The target was the major allergen Mal d 1 from apple (Malus), and the binder was a nanobody, with residues numbered sequentially along each chain.

Target sequence: MGVFTRTDEYTSPIPPDRLFKALVLDAHILIPELMPEAVKSIDTLEGDGRAGSIKKINFAEGIQLKSVINRVDEVDEENFVYAYTLVEGEPLVVEKLEYITYKAKFEAASDGGSKNRLVSNYYTKGDIVLKEEEIKAGREKALGMYRVVETYLLQNPDAYA

Starting binder sequence: QVQLVESGGGLVQAGGSLRLSCTASGYTFFLYPMAWYRQAPGKERELVAAIWNVGFAIYADSVKGRFTISRDNTKNTVSLQMDSLKPEDTAVYYCNARHVNVRKRKSEHFWGQGTQVTVSS

Predicted complex (target, then binder):
Amino acid sequence: MGVFTRTDEYTSPIPPDRLFKALVLDAHILIPELMPEAVKSIDTLEGDGRAGSIKKINFAEGIQLKSVINRVDEVDEENFVYAYTLVEGEPLVVEKLEYITYKAKFEAASDGGSKNRLVSNYYTKGDIVLKEEEIKAGREKALGMYRVVETYLLQNPDAYA
Amino acid sequence: QVQLVESGGGLVQAGGSLRLSCTASGYTFFLYPMAWYRQAPGKERELVAAIWNVGFAIYADSVKGRFTISRDNTKNTVSLQMDSLKPEDTAVYYCNARHVNVRKRKSEHFWGQGTQVTVSS
């Protein structure tokens, strides 16, 4: 089993506490409301949403992917860290990967906004070599969802303030 | 109030292309997620593609790789470029704008009147 690591860094004018509340703590309400054409619901199947919880993301009908299952690994409200493992549902995980781990950290920037880092680890089955193109679509989708939420927060200054 | 007017529909042979356009008038076009839906006779209305103001787009599996949604916030237009058309793409295509009210957990949908696309074999 090999490991393929990618780090994505984003800046935002939104402070880290607002981003963390929207993207992590309240995501199960906010994401389906902002993007029902992509995400139908986010359900907690086991646990209370903290470490050890199992979450299911149900995608909208007619989308290639029906759902994914995530295990929550860490929720740190003090340092704005959210880590989770995608264990099921992603076609790449069915075919080439054992699982994918994600760790997001939201940090204050000097200009009053935030610097946000996402570390993704792709754990390959056997001796499979992962190609950049195979993960490109998922990374673009994650960035897109992040920017949709960011735009909402910019347009609604009172939200999660 | 948002008003949506579609254009660009018509008859085309299989393998051909069409470009649909939707012009929005109203208060806050750039705030709305925009989408194209379609409805074939005897079928439920279905999502074709959606696009958010930041340019993030999603596609139904049935059209992915063949259709491209785009928006121009300066002209208040959303477009659907439809390539490699198939007879099963025959439908009335509707432009949709959606206003999100997160506090009430509700969305309002605004619809155009629709434009017919017919793909002959």

All structures and effects below were computed, each effect by comparing modelled interfaces from structure prediction, and none was measured.

### Mutant 1: N53L and R105N

The first mutant was compared with the starting design, which served as the reference. It combined N53L in CDR2 with R105N in CDR3, and the pair was computed to be unfavorable. In the reference, binder Asn53 made only marginal contact with target Thr151 and Gln155, whereas binder Arg105 lay against target Glu33 and formed a salt bridge with it. Asparagine carries no charge, so loss of that ion pair may have contributed. The two substitutions were not separated, and the mutant's own placement was too uncertain to read. The reference was kept.

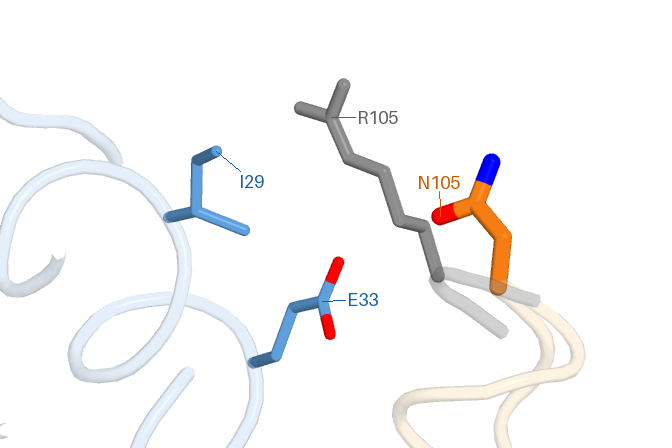
R105N beside target Ile29 and Glu33, with the old side chain in gray, the new one in orange and the target's residues in blue. In every panel, a dashed line is a polar contact in that particular model; the text goes by what most predictions agree on, which may be fewer bonds.

### Mutant 2: V54W

This mutant carried a single CDR2 substitution, V54W, and its predicted affinity decreased greatly. Binder Val54 had rested against target Arg147, on one of the allergen's helices. No reliable position was obtained for the tryptophan, so its contacts could not be compared directly. Tryptophan is much larger than valine, and the likeliest inference is that the space beside Arg147 did not accommodate the added bulk. The reference stayed unchanged.

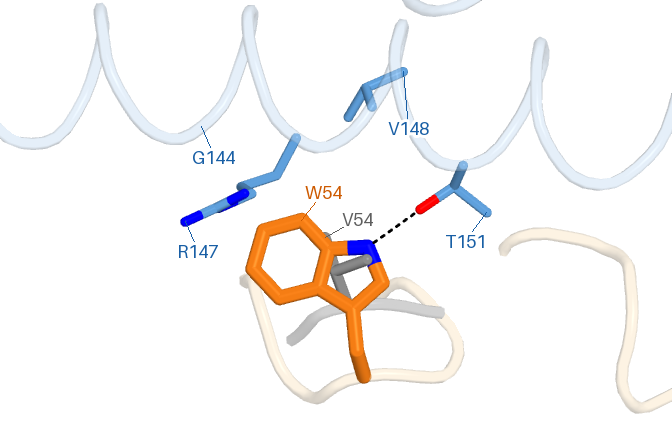
V54W near target Gly144, Arg147, Val148 and Thr151.

### Mutant 3: F56Q and I58N

Two CDR2 substitutions, F56Q and I58N, were made together, and a large drop in affinity was predicted. Binder Phe56 had been in contact with target Met35, Lys141, Gly144, Met145 and Val148, and binder Ile58 with target Glu37 and Ala38. Both replacements exchanged a hydrophobic side chain for a polar amide, which probably suited the largely nonpolar surroundings of Phe56 poorly. The model gave no trustworthy arrangement for the mutant, and the share of each substitution remained unknown. The reference was retained.

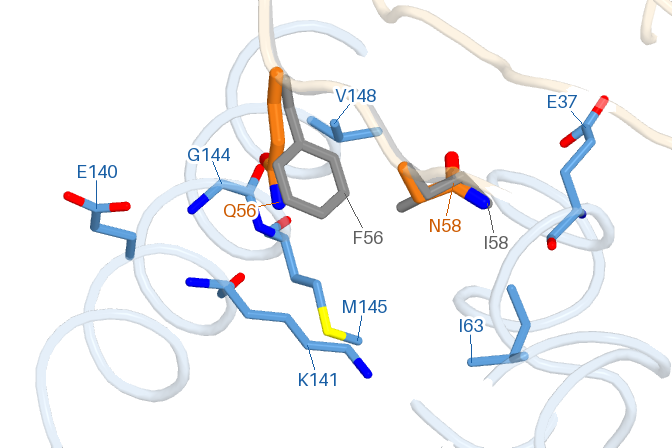
F56Q and I58N, laid onto the reference's pose, near target Glu37, Ile63, Glu140, Lys141, Gly144, Met145 and Val148.

### Mutant 4: W52K and K106R

W52K in CDR2 was paired with K106R in CDR3, and the combination was computed to be strongly unfavorable. The side chain of binder Trp52 had hydrogen-bonded to the backbone of target Leu34 and had lain against target Met35, Glu37 and Val148. Binder Lys106 had made only slight contact with target Glu33, and K106R preserved its positive charge. The loss of tryptophan's broad aromatic surface therefore seems the more plausible cause, although the pair was never divided and the mutant's pose was unreliable. The reference did not change.

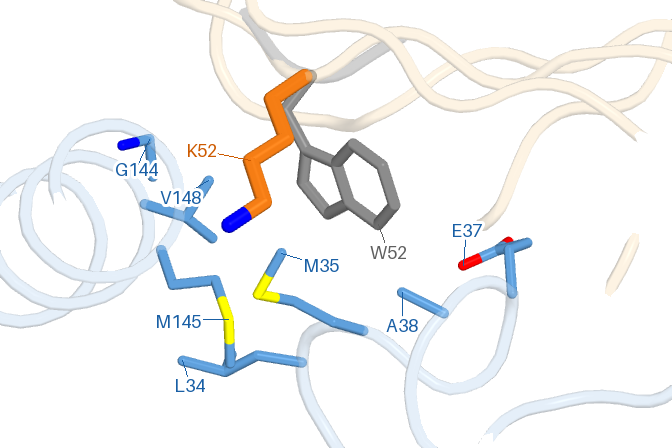
W52K, laid onto the reference's pose, near target Leu34, Met35, Glu37, Ala38, Gly144, Met145 and Val148.

### Mutant 5: F30R

The substitution F30R, in CDR1, left predicted affinity essentially unchanged. Binder Phe30 had only grazed target Gln155, and the arginine that replaced it held no lasting contact with the allergen. Elsewhere, binder Arg105 came to rest against target Ile29, with no net benefit apparent. The result suggests that position 30 lay at the margin of the interface, where even a change from an aromatic to a charged side chain mattered little. The reference was kept.

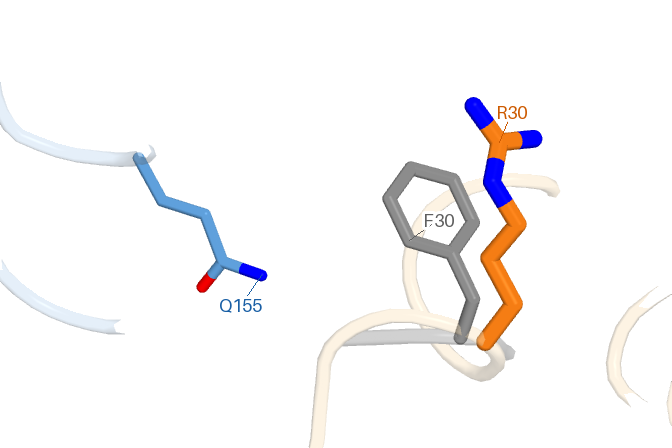
F30R near target Gln155.

### Mutant 6: F30S and V102A

F30S in CDR1 and V102A in CDR3 were combined, and the mutant was computed to be neither favorable nor unfavorable. Binder Phe30 had made a marginal contact with target Gln155, and Ser30 made none that persisted. Binder Val102 had lain against target Leu30 and Tyr152, and that contact disappeared with the smaller alanine. The contacts alone would have suggested some cost, and they do not explain why none was predicted. One possibility is that the two effects offset each other, but the pair could not show this. The reference remained in place.

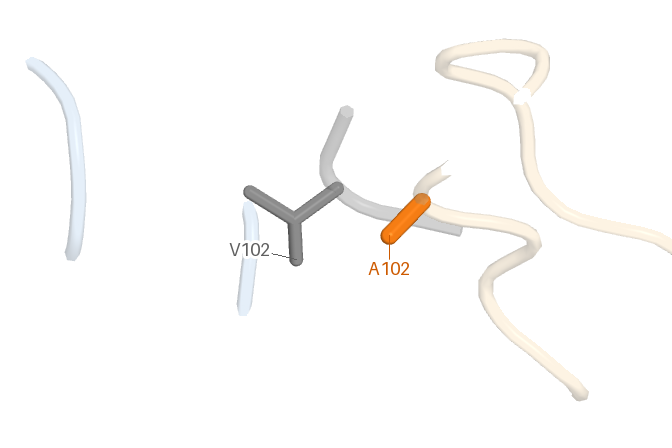
V102A, with the old binder laid onto the new pose and no target residue close enough to be drawn.

### Mutant 7: F56P

Here CDR2 was altered by F56P alone, and predicted affinity decreased greatly. Binder Phe56 had occupied a site formed by target Met35, Lys141, Gly144, Met145 and Val148. Proline is smaller and has no aromatic ring, so it probably could not fill the same space. Its actual contacts were unclear, because the model reached no dependable pose. Unlike the earlier F56Q, this substitution was tested by itself, which ties the loss directly to position 56. The reference was not replaced.

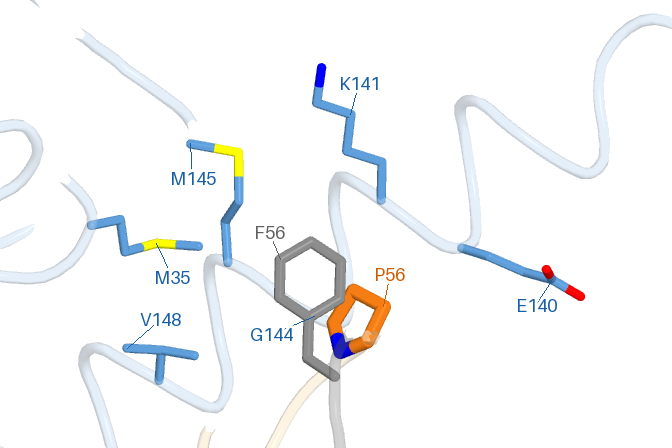
F56P, laid onto the reference's pose, near target Met35, Glu140, Lys141, Gly144, Met145 and Val148.

### Mutant 8: L31F and R98G

L31F in CDR1 was introduced with R98G in CDR3, and together they were computed to be highly unfavorable. Binder Leu31 had touched only target Gln155. Binder Arg98 had done considerably more: its side chain hydrogen-bonded to the backbone of target Glu33 and Leu34, lay against target Pro36 and formed a salt bridge with target Glu37. Glycine has no side chain with which to do any of this, so R98G was probably the costlier change, though the pair did not prove it. No confident arrangement of the mutant was available. The reference stood.

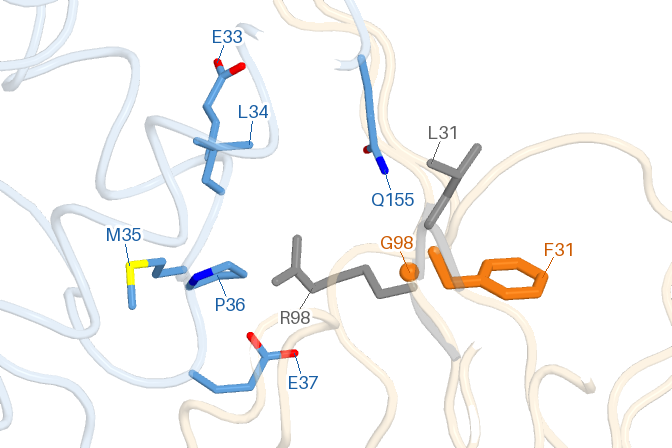
R98G and L31F near target Glu33, Leu34, Met35, Pro36, Glu37 and Gln155.

### Mutant 9: Y59G and R98G

In this mutant Y59G, in CDR2, accompanied R98G, in CDR3, and a large decrease in affinity was again predicted. Binder Tyr59 had only brushed target Ile63, while binder Arg98 had supplied the hydrogen bonds to the backbone of Glu33 and Leu34 and the salt bridge with Glu37. The modelled placement was once more unreliable. Because R98G was common to this mutant and the preceding one, loss of the arginine is a reasonable shared explanation, but neither test isolated it. The reference was unchanged.

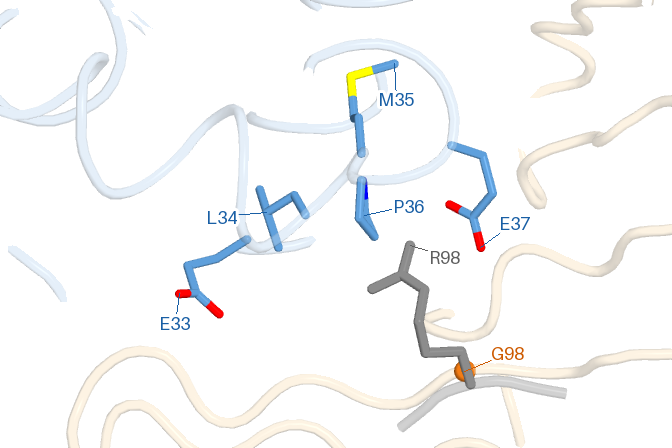
R98G near target Glu33, Leu34, Met35, Pro36 and Glu37.

### Mutant 10: A50H

A single CDR2 substitution, A50H, was computed to be strongly unfavorable. Binder Ala50 had sat against target Glu37, a residue also contacted by binder Leu47, Trp52, Ile58 and Arg98. Histidine is considerably larger than alanine, and the extra volume may have disturbed this crowded region. That remains an inference, since the model did not place the mutant with confidence. The reference was carried on without the change.

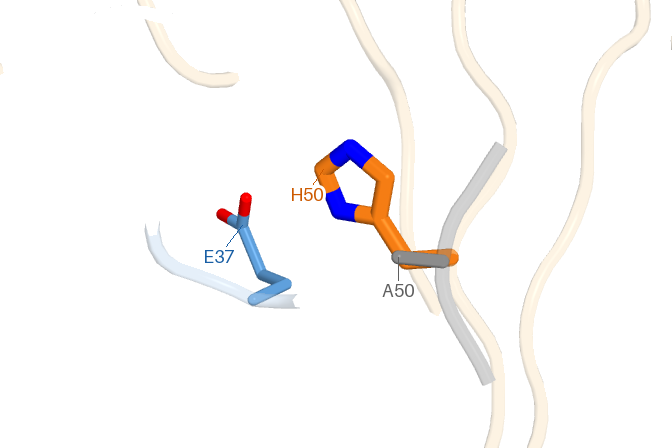
A50H near target Glu37.

### Mutant 11: I58V and R103E

I58V in CDR2 and R103E in CDR3 were made together, and predicted affinity hardly moved. Val58 kept the contacts that binder Ile58 had made with target Glu37 and Ala38, as might be expected of a slightly smaller but still hydrophobic side chain. Binder Arg103 had made a faint contact with target Asp158, and Glu103 made no stable one. So slight a contact was probably worth little. The reference was retained.

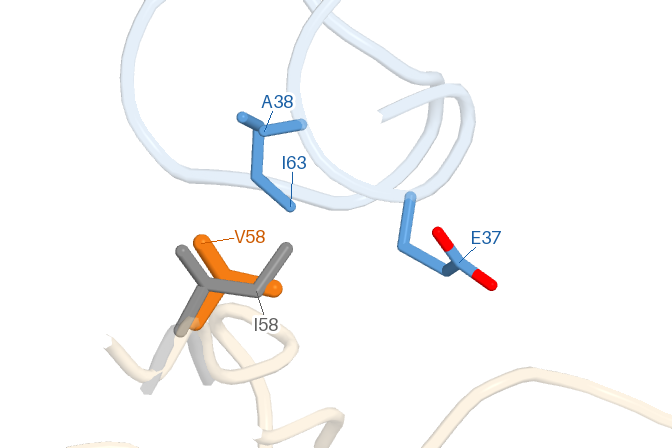
I58V near target Glu37, Ala38 and Ile63.

### Mutant 12: Y32L

The CDR1 substitution Y32L was computed to be favorable. Neither binder Tyr32 nor the leucine that replaced it made steady contact with the allergen, so the improvement could not be traced to a new interaction at this position. An indirect effect within the binder is conceivable, but the contacts do not reveal one. The mutant became the new reference, and Leu32 was present in every later design.

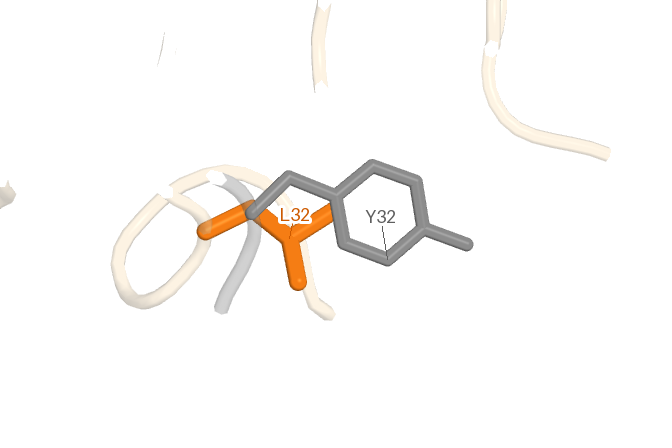
Y32L, with no target residue close enough to be drawn.

### Mutant 13: F30G and R103Q

Built on the new reference, this mutant joined F30G in CDR1 to R103Q in CDR3, and predicted affinity increased. Neither binder Phe30 nor binder Arg103 had held a steady contact in that reference. Gly30 made none either, while Gln103 gained a marginal one with target Tyr152. This is a small change to set against a plain improvement, and it does not account for it convincingly. Nor can the gain be assigned to either substitution, as they were tested only together. Both were carried forward in the updated reference.

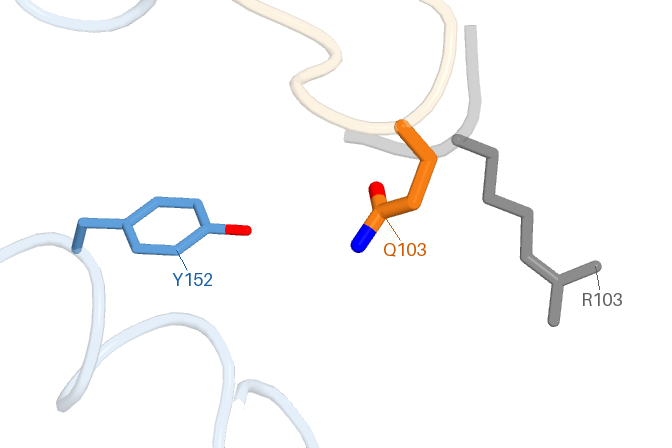
R103Q near target Tyr152.

### Mutant 14: V100T

V100T, a lone substitution in CDR3, was computed to be favorable. Binder Val100 had made weak contact with target Glu33 and Leu34, whereas Thr100 settled more firmly against Glu33. Threonine is close to valine in size but carries a polar hydroxyl group, which may have been better suited to the neighborhood of an acidic residue. The mutant was adopted as the reference, now containing Gly30, Leu32, Thr100 and Gln103.

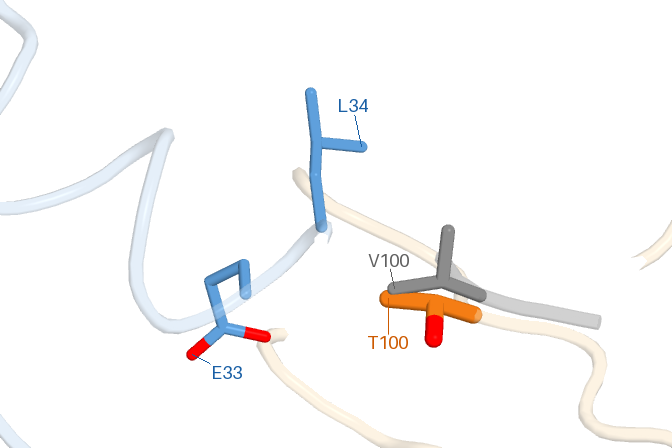
V100T near target Glu33 and Leu34.

### Mutant 15: R98Y

When R98Y was introduced alone in CDR3, predicted affinity fell sharply. This mutant could be compared contact by contact. Tyr98 still hydrogen-bonded through its side chain to the backbone of target Leu34 and still lay against target Pro36. With target Glu37, however, a hydrogen bond and close contact took the place of the salt bridge. Since much else was preserved, the loss of arginine's positive charge opposite Glu37 is the likeliest reason. The reference kept Arg98.

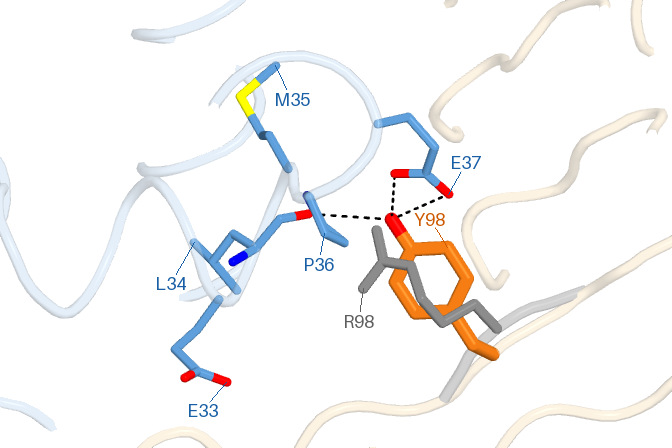
R98Y near target Glu33, Leu34, Met35, Pro36 and Glu37.

### Mutant 16: R98K and R105I

R98K and R105I, both in CDR3, were combined, and the mutant was computed to be very unfavorable. Binder Arg98 had engaged the backbone of target Leu34, Pro36 and the charge of Glu37, and binder Arg105 had lain against target Glu33. Lysine retained the positive charge at position 98, but isoleucine removed the one at position 105, next to an acidic residue. Either change could have been responsible, and the uncertain pose gave no means of deciding. The reference was left as it was.

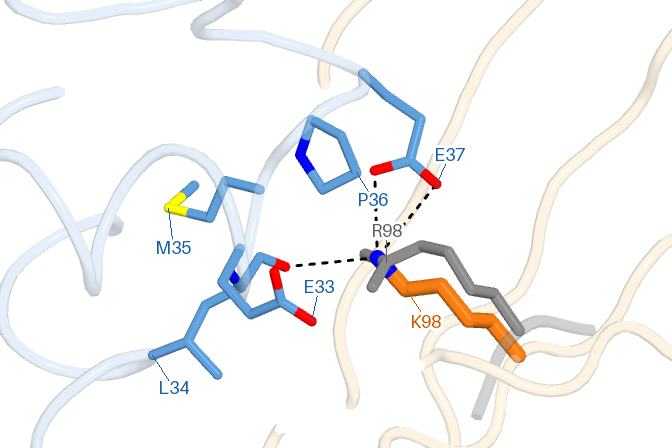
R98K near target Glu33, Leu34, Met35, Pro36 and Glu37.

### Mutant 17: I58L and R105W

I58L in CDR2 was joined by R105W in CDR3, and a decrease in affinity was predicted. Leu58 kept the contacts with target Glu37 and Ala38 and added one with target Ile63. Trp105, by contrast, left target Glu33 and lay against target Ile29. The uncharged tryptophan could not match arginine's electrostatic attraction to Glu33, which may explain the loss, although a contribution from I58L was not excluded. The reference was maintained.

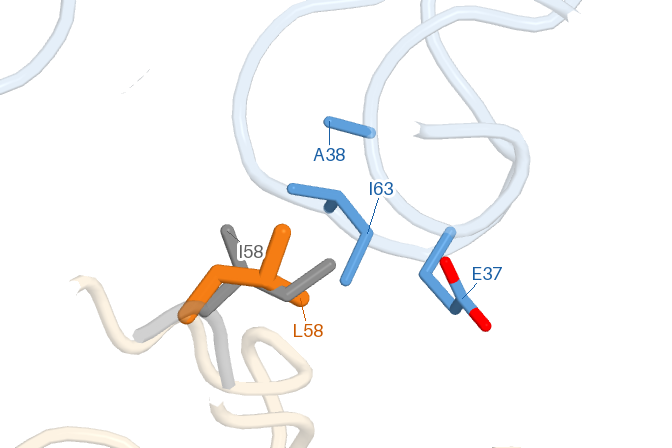
I58L near target Glu37, Ala38 and Ile63.

### Mutant 18: Y59F

The CDR2 substitution Y59F produced no meaningful change in predicted affinity. Binder Tyr59 had made a marginal contact with target Ile63, and Phe59 lightly touched both Gly62 and Ile63. The two side chains differ only by a hydroxyl group, which appears to have contributed little here. The reference was not altered.

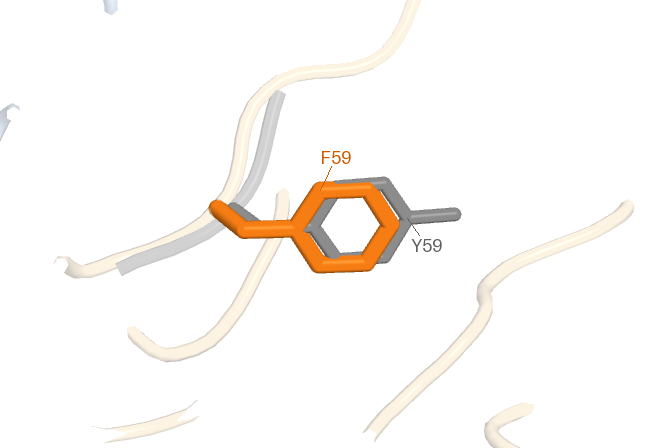
Y59F, with no target residue close enough to be drawn.

### The final design

The best design was therefore the one reached with V100T. It differed from the starting binder by F30G, Y32L, V100T and R103Q, and its predicted affinity was much higher than that of the start.

Final binder sequence: QVQLVESGGGLVQAGGSLRLSCTASGYTFGLLPMAWYRQAPGKERELVAAIWNVGFAIYADSVKGRFTISRDNTKNTVSLQMDSLKPEDTAVYYCNARHTNVQKRKSEHFWGQGTQVTVSS

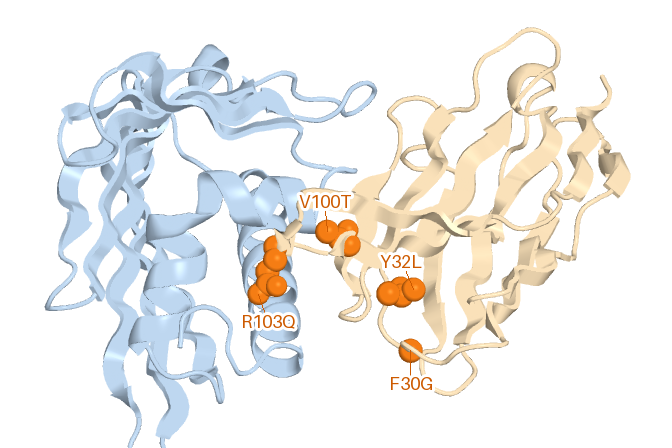
The whole final complex, with the target in pale blue, the binder in pale orange and the side chains that differ from the start as orange spheres.

### What Mal d 1 wants from a binder

The predictions favored a binder that met the allergen's acidic residues with positive charge and its nonpolar patch with hydrophobic bulk. Arginine at position 98 was the clearest charged requirement. It paired with target Glu37 and bonded to the backbone of Leu34, and tyrosine, tested alone, was a poor substitute. Glycine and lysine also accompanied large losses, but only alongside other changes. Arginine at 105, facing target Glu33, was likewise favored, since asparagine, isoleucine and tryptophan all appeared in weaker mutants, though never alone.

In CDR2, position 56 called for phenylalanine against Met35, Lys141 and Gly144. Tryptophan at 52 seemed valuable too, with the reservation that W52K was tested only in a pair. Position 58 accepted isoleucine or valine, while asparagine and leucine occurred only in unfavorable pairs. Small side chains were preferred at 50 and 54, where histidine and tryptophan, respectively, were strongly unfavorable.

The periphery was more forgiving. Position 59 tolerated phenylalanine, and position 30 tolerated arginine. Threonine at 100, near Glu33, and leucine at 32 were each favorable alone, the latter for reasons the contacts did not show. Glycine at 30 and glutamine at 103 were supported only as a pair. For this surface, the predictions advise against removing Arg98, replacing Phe56 with a polar residue or proline, and adding bulk at positions 50 and 54.